Substitutions in a nanobody against a Comamonas thioredoxin family protein

The target is a thioredoxin family protein from Comamonas: MSMGTRPGTTLWQPITDCADLQTRLPSAPTALVLWGGTHCGVCQAIAPRLAAMAAEHFPQLPLLYVDCQATPAACAQYGVFTLPVLRLYVNGHSALEYARAFGVAQVQQEVAAVLARLAALED

The starting nanobody, numbered sequentially along its chain: EVQLVESGGGLVQPGGSLRLSCAASGRTEGIKQMGWFRQAPGKGRELVASIYIDGDDAYYPDSVEGRFTISRDNAKRMVYLQMNSLRAEDTAVYYCAAKSVLVGGTFSVYWGQGTQVTVSS

Modelled complex:
């Protein structure tokens, strides 16, 4: 499955190698990671809504997608036991985690708060 | 300091059944999820089934859906995997895993040593 990558990282970028994820997360100031799969209906329903929200409100936030059926090691290594799982990483550390059921509005509000706090610390 | 011990693996013919057991011991109070992963030779470890300890909400990938059932007995600190309609492609080492929330909100994943399941005619 190919997801397009664009400047400003407004679309889900597929992760097809666990080592790539291990390298990218510590290097990125922030990243939003969704673990899902082709047979996870909730994942398929929420993924495009999350991408649309992020494109509108957080155009510089990288969006990374891991298909746990295609790249199972990237799910096992990151302690993903159910689907979907969504995490906001800050400098390689999980700052927010959502699993089982969550809404896009909740994610938007909480991600915005974390990013605002990080921006304040830069000053 | 969670210890997980698997049992129940073995040799079985295609179409057969096995039941795996996982006993958890040590400081198990922080465990939120448990599951089974498997690793075939030359492949990465993959999730097979998982369950939240506080309920019966379970996850299965398509490859085992309808054939495998995860269950738990919290009083005995046990998790089980009932495997039915086994196929050759189910041959792997099966690992029990537990996800525990640590002080400060981080988590740790604990693994058992694994039990071999071999499906062959």
């Amino acid at each position: 499955m190919s997801m397009g990558t664009r400047p400003g990282t407004t679309l889900w970028q597929p992760i097809t190698d666990c080592a790539d994820l291990q390298t990218r997360l510590p290097s990125a100031p922030t990243a939003l990671v969704l673990w899902g799969g082709t047979h996870c209906g909730v994942c398929q329903a929420i993924a495009p809504r999350l991408a649309a929200m992020a494109a509108e409100h957080f155009p510089q936030l990288p969006l990374l997608y891991v298909d746990c059926q295609a790249t199972p090691a990237a799910c096992a290594q990151y302690g993903v036991f159910t689907l979907p799982v969504l995490r906001l990483y800050v400098n390689g550390h999980s700052a927010l985690e959502y699993a089982r059921a969550f809404g896009v509005a909740q994610v938007q509000q909480e991600v915005a708060a974390v990013l605002a706090r990080l921006a304040a610390l830069e000053d | 300091e969670v210890q997980l011990v698997e049992s129940g693996g073995g040799l079985v013919q295609p179409g057969g059944s096995l039941r795996l057991s996982c006993a958890a011991s040590g400081r198990t109070e922080g465990i939120k999820q448990m599951g089974w992963f498997r690793q075939a030779p030359g492949k990465g470890r993959e999730l097979v089934a998982s369950i939240y300890i506080d309920g019966d909400d379970a996850y299965y990938p398509d490859s085992v859906e309808g054939r495998f059932t995860i269950s738990r007995d919290n009083a005995k600190r046990m998790v089980y995997l009932q495997m039915n309609s086994l196929r050759a492609e189910d041959t792997a080492v099966y690992y029990c895993a537990a996800k525990s929330v640590l002080v400060g909100g981080t988590f740790s994943v604990y693994w058992g040593q694994g039990t071999q399941v071999t499906v062959s005619s």

Every structure and binding outcome here comes from computation rather than experiment.

The first candidate is Tyr52Phe/Asp57Asn/Tyr59Ser, in CDR2. Put simply, it is predicted to stick less tightly than its parent, the starting design. Phe52 still rests against target Arg100, but neutral Asn57 gives up the aspartate's salt bridge to that arginine. Tyr59 lay against target Thr82 and Leu83, whereas little Ser59 only grazes Thr82. Either loss could matter, and the parent stays.

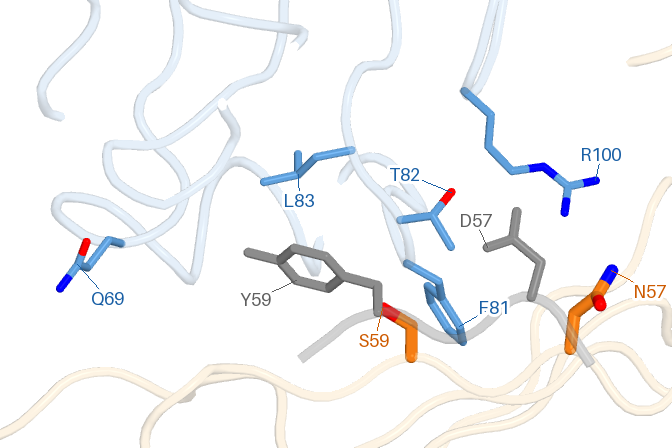
Tyr59Ser and Asp57Asn near target Thr82, Leu83 and Arg100, with old side chains gray, new ones orange and target residues blue. Each close-up shows one of several predicted models, with close polar atoms joined by dashes; the text follows the consensus of the predictions, so the two can differ.

In the model, Gln33Lys/Gly35Asp, in CDR1, appears to leave the binder far worse at binding, with no reliable pose. In the parent, Gln33 presses on target Phe81 and Gly35 sits at its edge. Placing charges beside that hydrophobic ring may be costly, especially where glycine leaves little room.

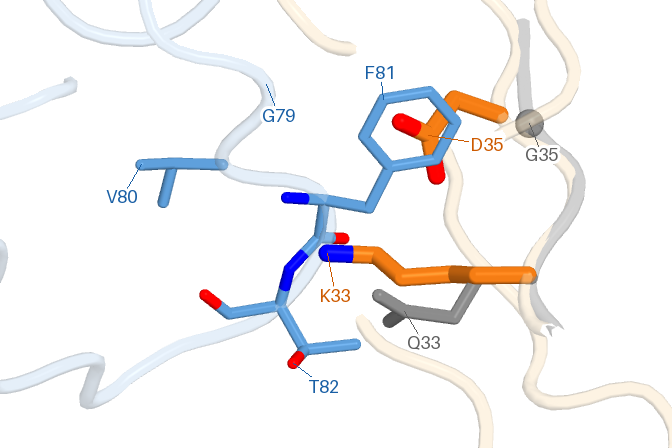
Gln33Lys/Gly35Asp laid onto the parent's pose, near target Gly79, Val80, Phe81 and Thr82.

Predicted binding by Gly105Arg, in CDR3, surpasses the parent's. The glycine had no stable contact. Arginine lies against target Leu96, Tyr98 and Glu110, forms a salt bridge with Glu110, and hydrogen-bonds to the backbone of Glu97, including through its own backbone. Binder Phe107 also gains contact with target Ser94 and Glu97, and binder Arg45 with target Ala76. Arginine seems suited to lying along this strand while its charged tip reaches the neighboring helix. This becomes the parent.

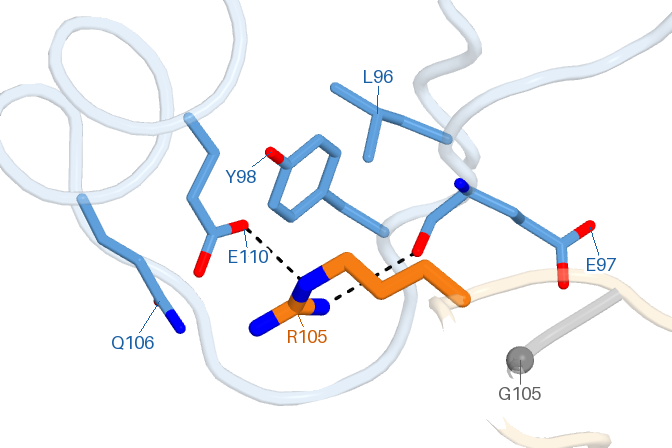
Gly105Arg, with the old binder laid onto the new pose, near target Leu96, Glu97, Tyr98 and Glu110.

Following Lys99Arg, in CDR3, the binder is expected to bind less tightly. Both side chains contact target Phe81 and pair with Glu97, close to the like-charged Arg87, but only lysine hydrogen-bonds to the backbone of target Gly79. Binder Arg105 also loses part of its hold on the strand, and binder Asp54 loses a salt bridge to target Arg100. Arginine's broad, flat tip probably fits less well, so Lys99 stays.

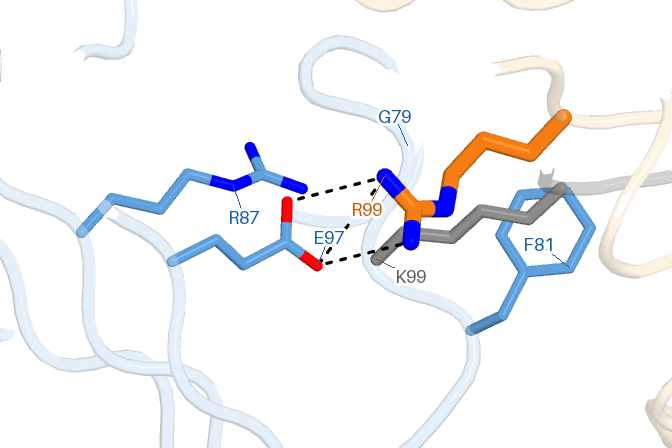
Lys99Arg among target Gly79, Phe81, Arg87 and Glu97.

Incorporating Tyr52Ile/Asp57Asn/Ala98Leu sharply reduces predicted affinity. Ile52 still touches target Arg100, and Leu98 in CDR3 only brushes target Phe81, as alanine did. However, the salt bridges from binder positions 57 and 54 to Arg100 both disappear, and binder Arg105 loses contact with target Tyr98 and its backbone pairing with Glu97. Leaving Arg100 without those acidic partners is a plausible contributor.

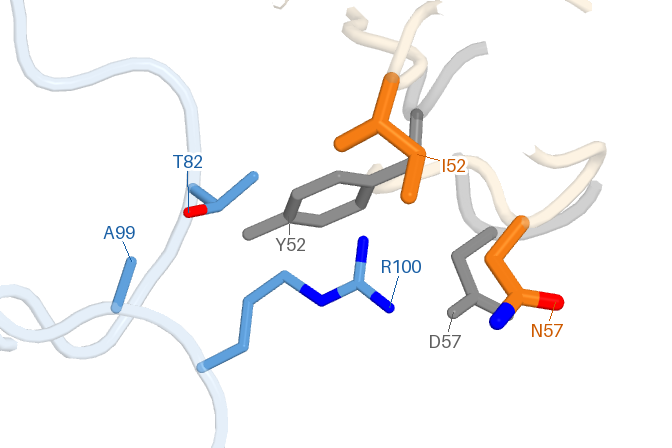
Tyr52Ile and Asp57Asn near target Thr82, Ala99 and Arg100.

Tyr59Leu/Arg105Ser/Phe107Tyr, put simply, makes the modelled binder stick far less tightly. No dependable pose emerges, so only the old contacts offer clues. Tyr59 covered target Thr82 and Leu83, Arg105 reached from the strand to Glu110, and Phe107 met Arg87, Ser94 and Glu97. Serine cannot match arginine's reach or charge, though any of these substitutions could contribute.

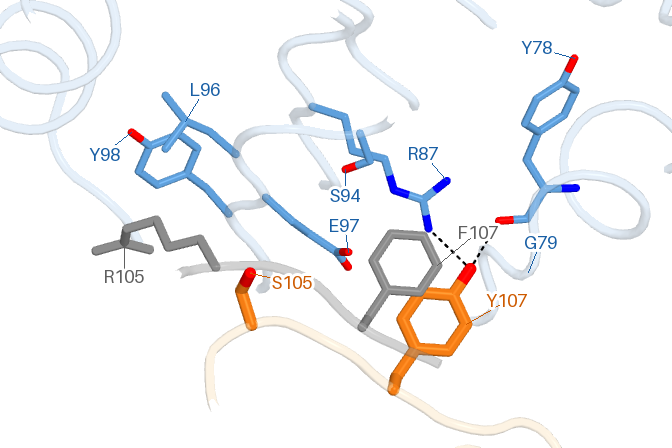
Arg105Ser and Phe107Tyr near target Arg87, Ser94, Leu96, Glu97 and Tyr98.

In the model, Gly55Asp/Thr106Leu appears to leave the binder better at binding. In CDR2, Asp55 forms a salt bridge with target Arg100 where glycine had no lasting contact. In CDR3, Leu106 settles against target Ala95, which threonine only skimmed. The added charge pairing and nonpolar contact seem to outweigh what binder Tyr59 loses at target Leu83 and binder Phe107 at target Arg87 and Ser94. Both substitutions join the parent, with their separate contributions unknown.

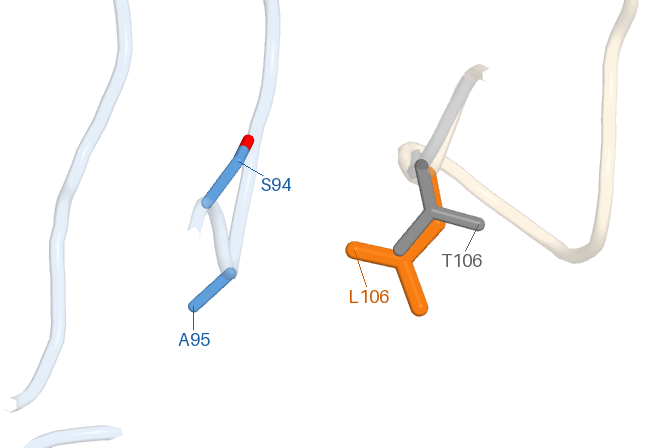
Thr106Leu beside target Ser94 and Ala95.

Computed binding by Met34Val/Lys99Arg/Val103Ala trails the parent's. Position 34, in CDR1, remains marginal to target Phe81, and position 103, in CDR3, has no steady contact either way. Arg99 keeps the salt bridge to target Glu97 but again lacks the hydrogen bond to Gly79, making it the likeliest cause. Binder Arg105 also loses its packing against target Glu110.

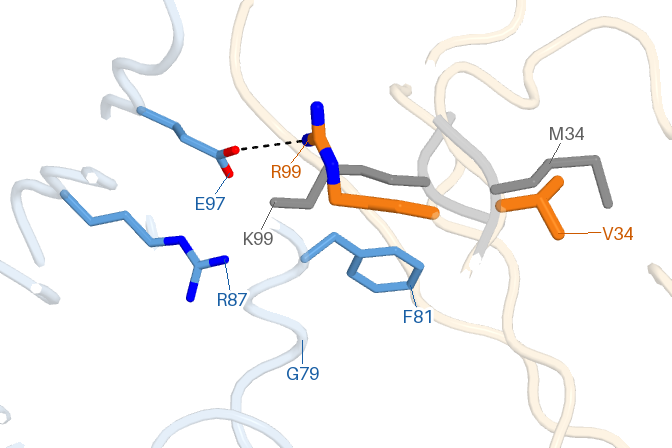
Lys99Arg and Met34Val with target Gly79, Phe81, Arg87 and Glu97.

Following Tyr52His/Arg105Tyr, the binder is predicted to hold the target less tightly. His52 gains a hydrogen bond to target Arg100 but loses tyrosine's contact with Thr82. Tyr105 lies along target Ala95, Leu96 and Glu97, without arginine's backbone pairing or salt bridge to Glu110. Binder Leu106 and Phe107 lose strand contacts too. Packing alone seems a poor replacement for arginine's polar interactions, although His52 may share responsibility.

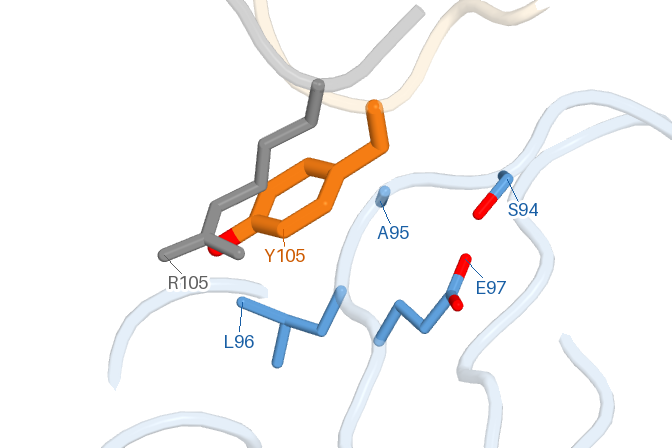
Arg105Tyr, with the old binder laid onto the new pose, beside target Ser94, Ala95, Leu96 and Glu97.

Incorporating Tyr59Val/Lys99Leu/Leu106Lys greatly reduces computed affinity and leaves the pose uncertain. Leucine cannot supply Lys99's hydrogen bond to target Gly79 or its salt bridge to Glu97. Valine also removes the ring that met target Thr82, and Lys106 brings a charge to where leucine met target Ala95. Any of these could be damaging.

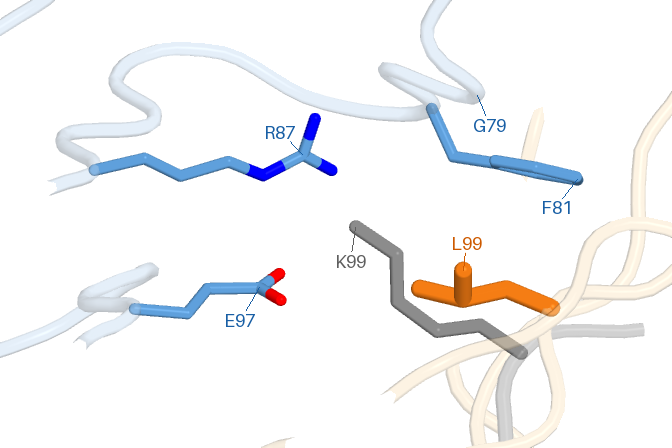
Lys99Leu among target Gly79, Phe81, Arg87 and Glu97.

Put simply, Met34Val alone is predicted to leave the binder sticking about as before. Methionine and valine both make only glancing contact with target Phe81. This suggests that position 34 contributed little to the earlier loss with Met34Val/Lys99Arg/Val103Ala. The parent keeps its methionine.

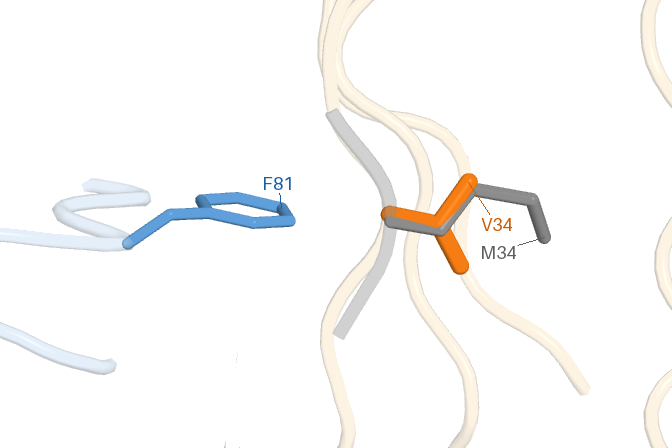
Met34Val near target Phe81.

In the model, Tyr52Phe/Ala58Thr/Val101Arg appears to improve binding. Phe52 keeps tyrosine's contacts with target Thr82 and Arg100, suggesting the hydroxyl is dispensable. Position 58 in CDR2 and position 101 in CDR3 make no steady target contact before or after. Binder Tyr59 regains target Leu83, but otherwise the contacts do not explain the gain. All three substitutions are carried into the new parent.

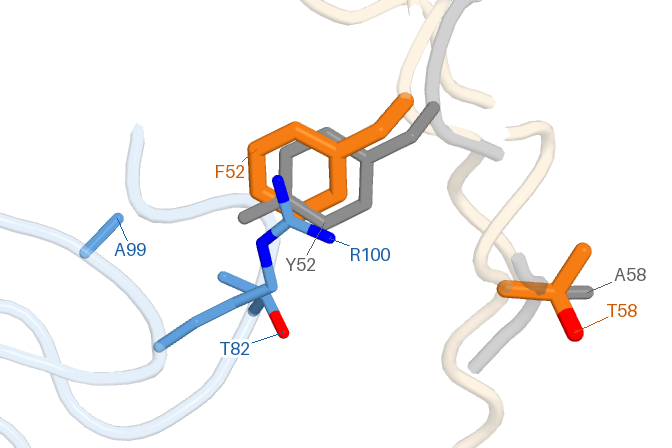
Tyr52Phe and Ala58Thr near target Thr82, Ala99 and Arg100.

Predicted binding by Gly35Asp/Val109Met falls far behind the parent's, with no trustworthy pose. Val109, in CDR3, rested against target Phe81, and longer methionine may crowd it. Asp35 again puts a charge near that ring. Both candidates containing it fare very poorly, which casts suspicion on it without isolating its effect.

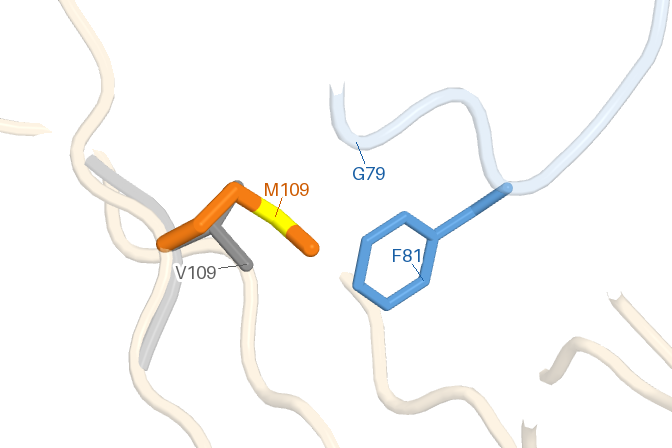
Val109Met laid onto the parent's pose, near target Gly79 and Phe81.

Following Glu29Ser/Lys99Arg/Val103Ala, the binder is expected to bind more weakly. Positions 29, in CDR1, and 103 have no stable target contact in either form. Arg99 touches target Phe81 and Glu97 and keeps the salt bridge, yet the hydrogen bond to Gly79 is missing. Binder Arg105 also stops packing against target Glu97.

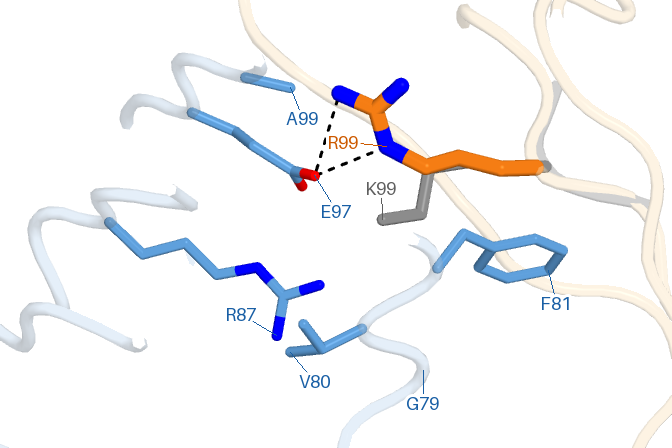
Lys99Arg near target Gly79, Val80, Phe81, Arg87 and Glu97.

Incorporating just Lys99Arg/Val103Ala also reduces predicted affinity, so the loss does not require Glu29Ser. Ala103 remains without a steady contact, and Arg99 again retains target Phe81 and Glu97 while losing Gly79. Together with the result for Lys99Arg alone, this suggests that preserving the charge is not enough and that lysine's geometry matters.

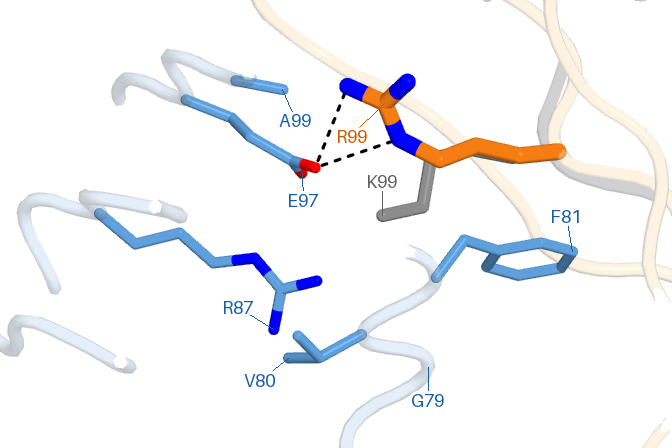
Lys99Arg with target Gly79, Phe81, Arg87, Glu97 and Ala99.

Put simply, Asp55Gln/Tyr59Leu/Leu106Ser is predicted to make the binder stick far less tightly, and no convincing pose is found. Glutamine lacks the charge that paired Asp55 with target Arg100, leucine lacks the ring that covered target Thr82 and Leu83, and serine offers little nonpolar surface to target Ala95. Their effects cannot be separated, and the parent stands.

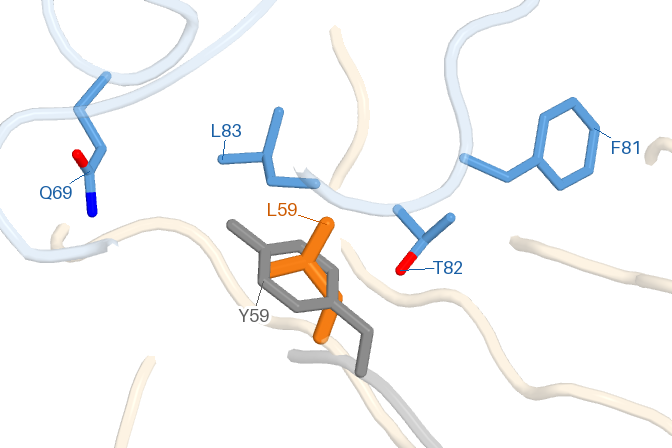
Tyr59Leu near target Gln69, Phe81, Thr82 and Leu83.

The best design overall carries Tyr52Phe/Gly55Asp/Ala58Thr/Val101Arg/Gly105Arg/Thr106Leu. It is predicted to bind far better than the starting design, with a confidently modelled interface.

Its sequence is: EVQLVESGGGLVQPGGSLRLSCAASGRTEGIKQMGWFRQAPGKGRELVASIFIDDDDTYYPDSVEGRFTISRDNAKRMVYLQMNSLRAEDTAVYYCAAKSRLVGRLFSVYWGQGTQVTVSS

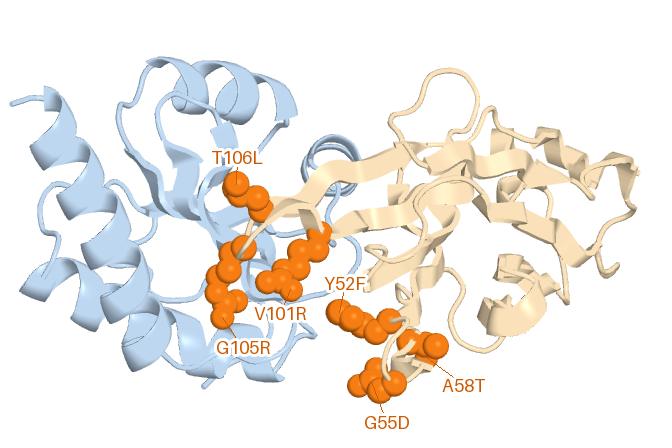
The final complex, with the target pale blue, the binder pale orange and side chains that differ from the start as orange spheres.

The predictions favor a binder that encloses target Phe81, here with Gln33, Phe37, Leu47, Ser50, Ala97, Lys99 and Val109, and with Ser50 hydrogen-bonding to its backbone. They prefer lysine at binder position 99, linking target Gly79 and Glu97. Along the target's strand, they favor binder Arg105, which pairs with the Glu97 backbone and reaches Glu110, and a nonpolar side chain such as Leu106 against target Ala95. Around target Arg100, they favor acidic residues at binder positions 55 and 57 and an aromatic ring at 52, with binder Tyr59 covering target Thr82 and Leu83.

The clearest thing to avoid in these predictions is arginine at binder position 99. New charges at 33 or 35, neutral replacements for the CDR2 aspartates, smaller side chains at 59 and the loss of Arg105 also accompany weaker predicted binding, though each is tested only alongside other substitutions.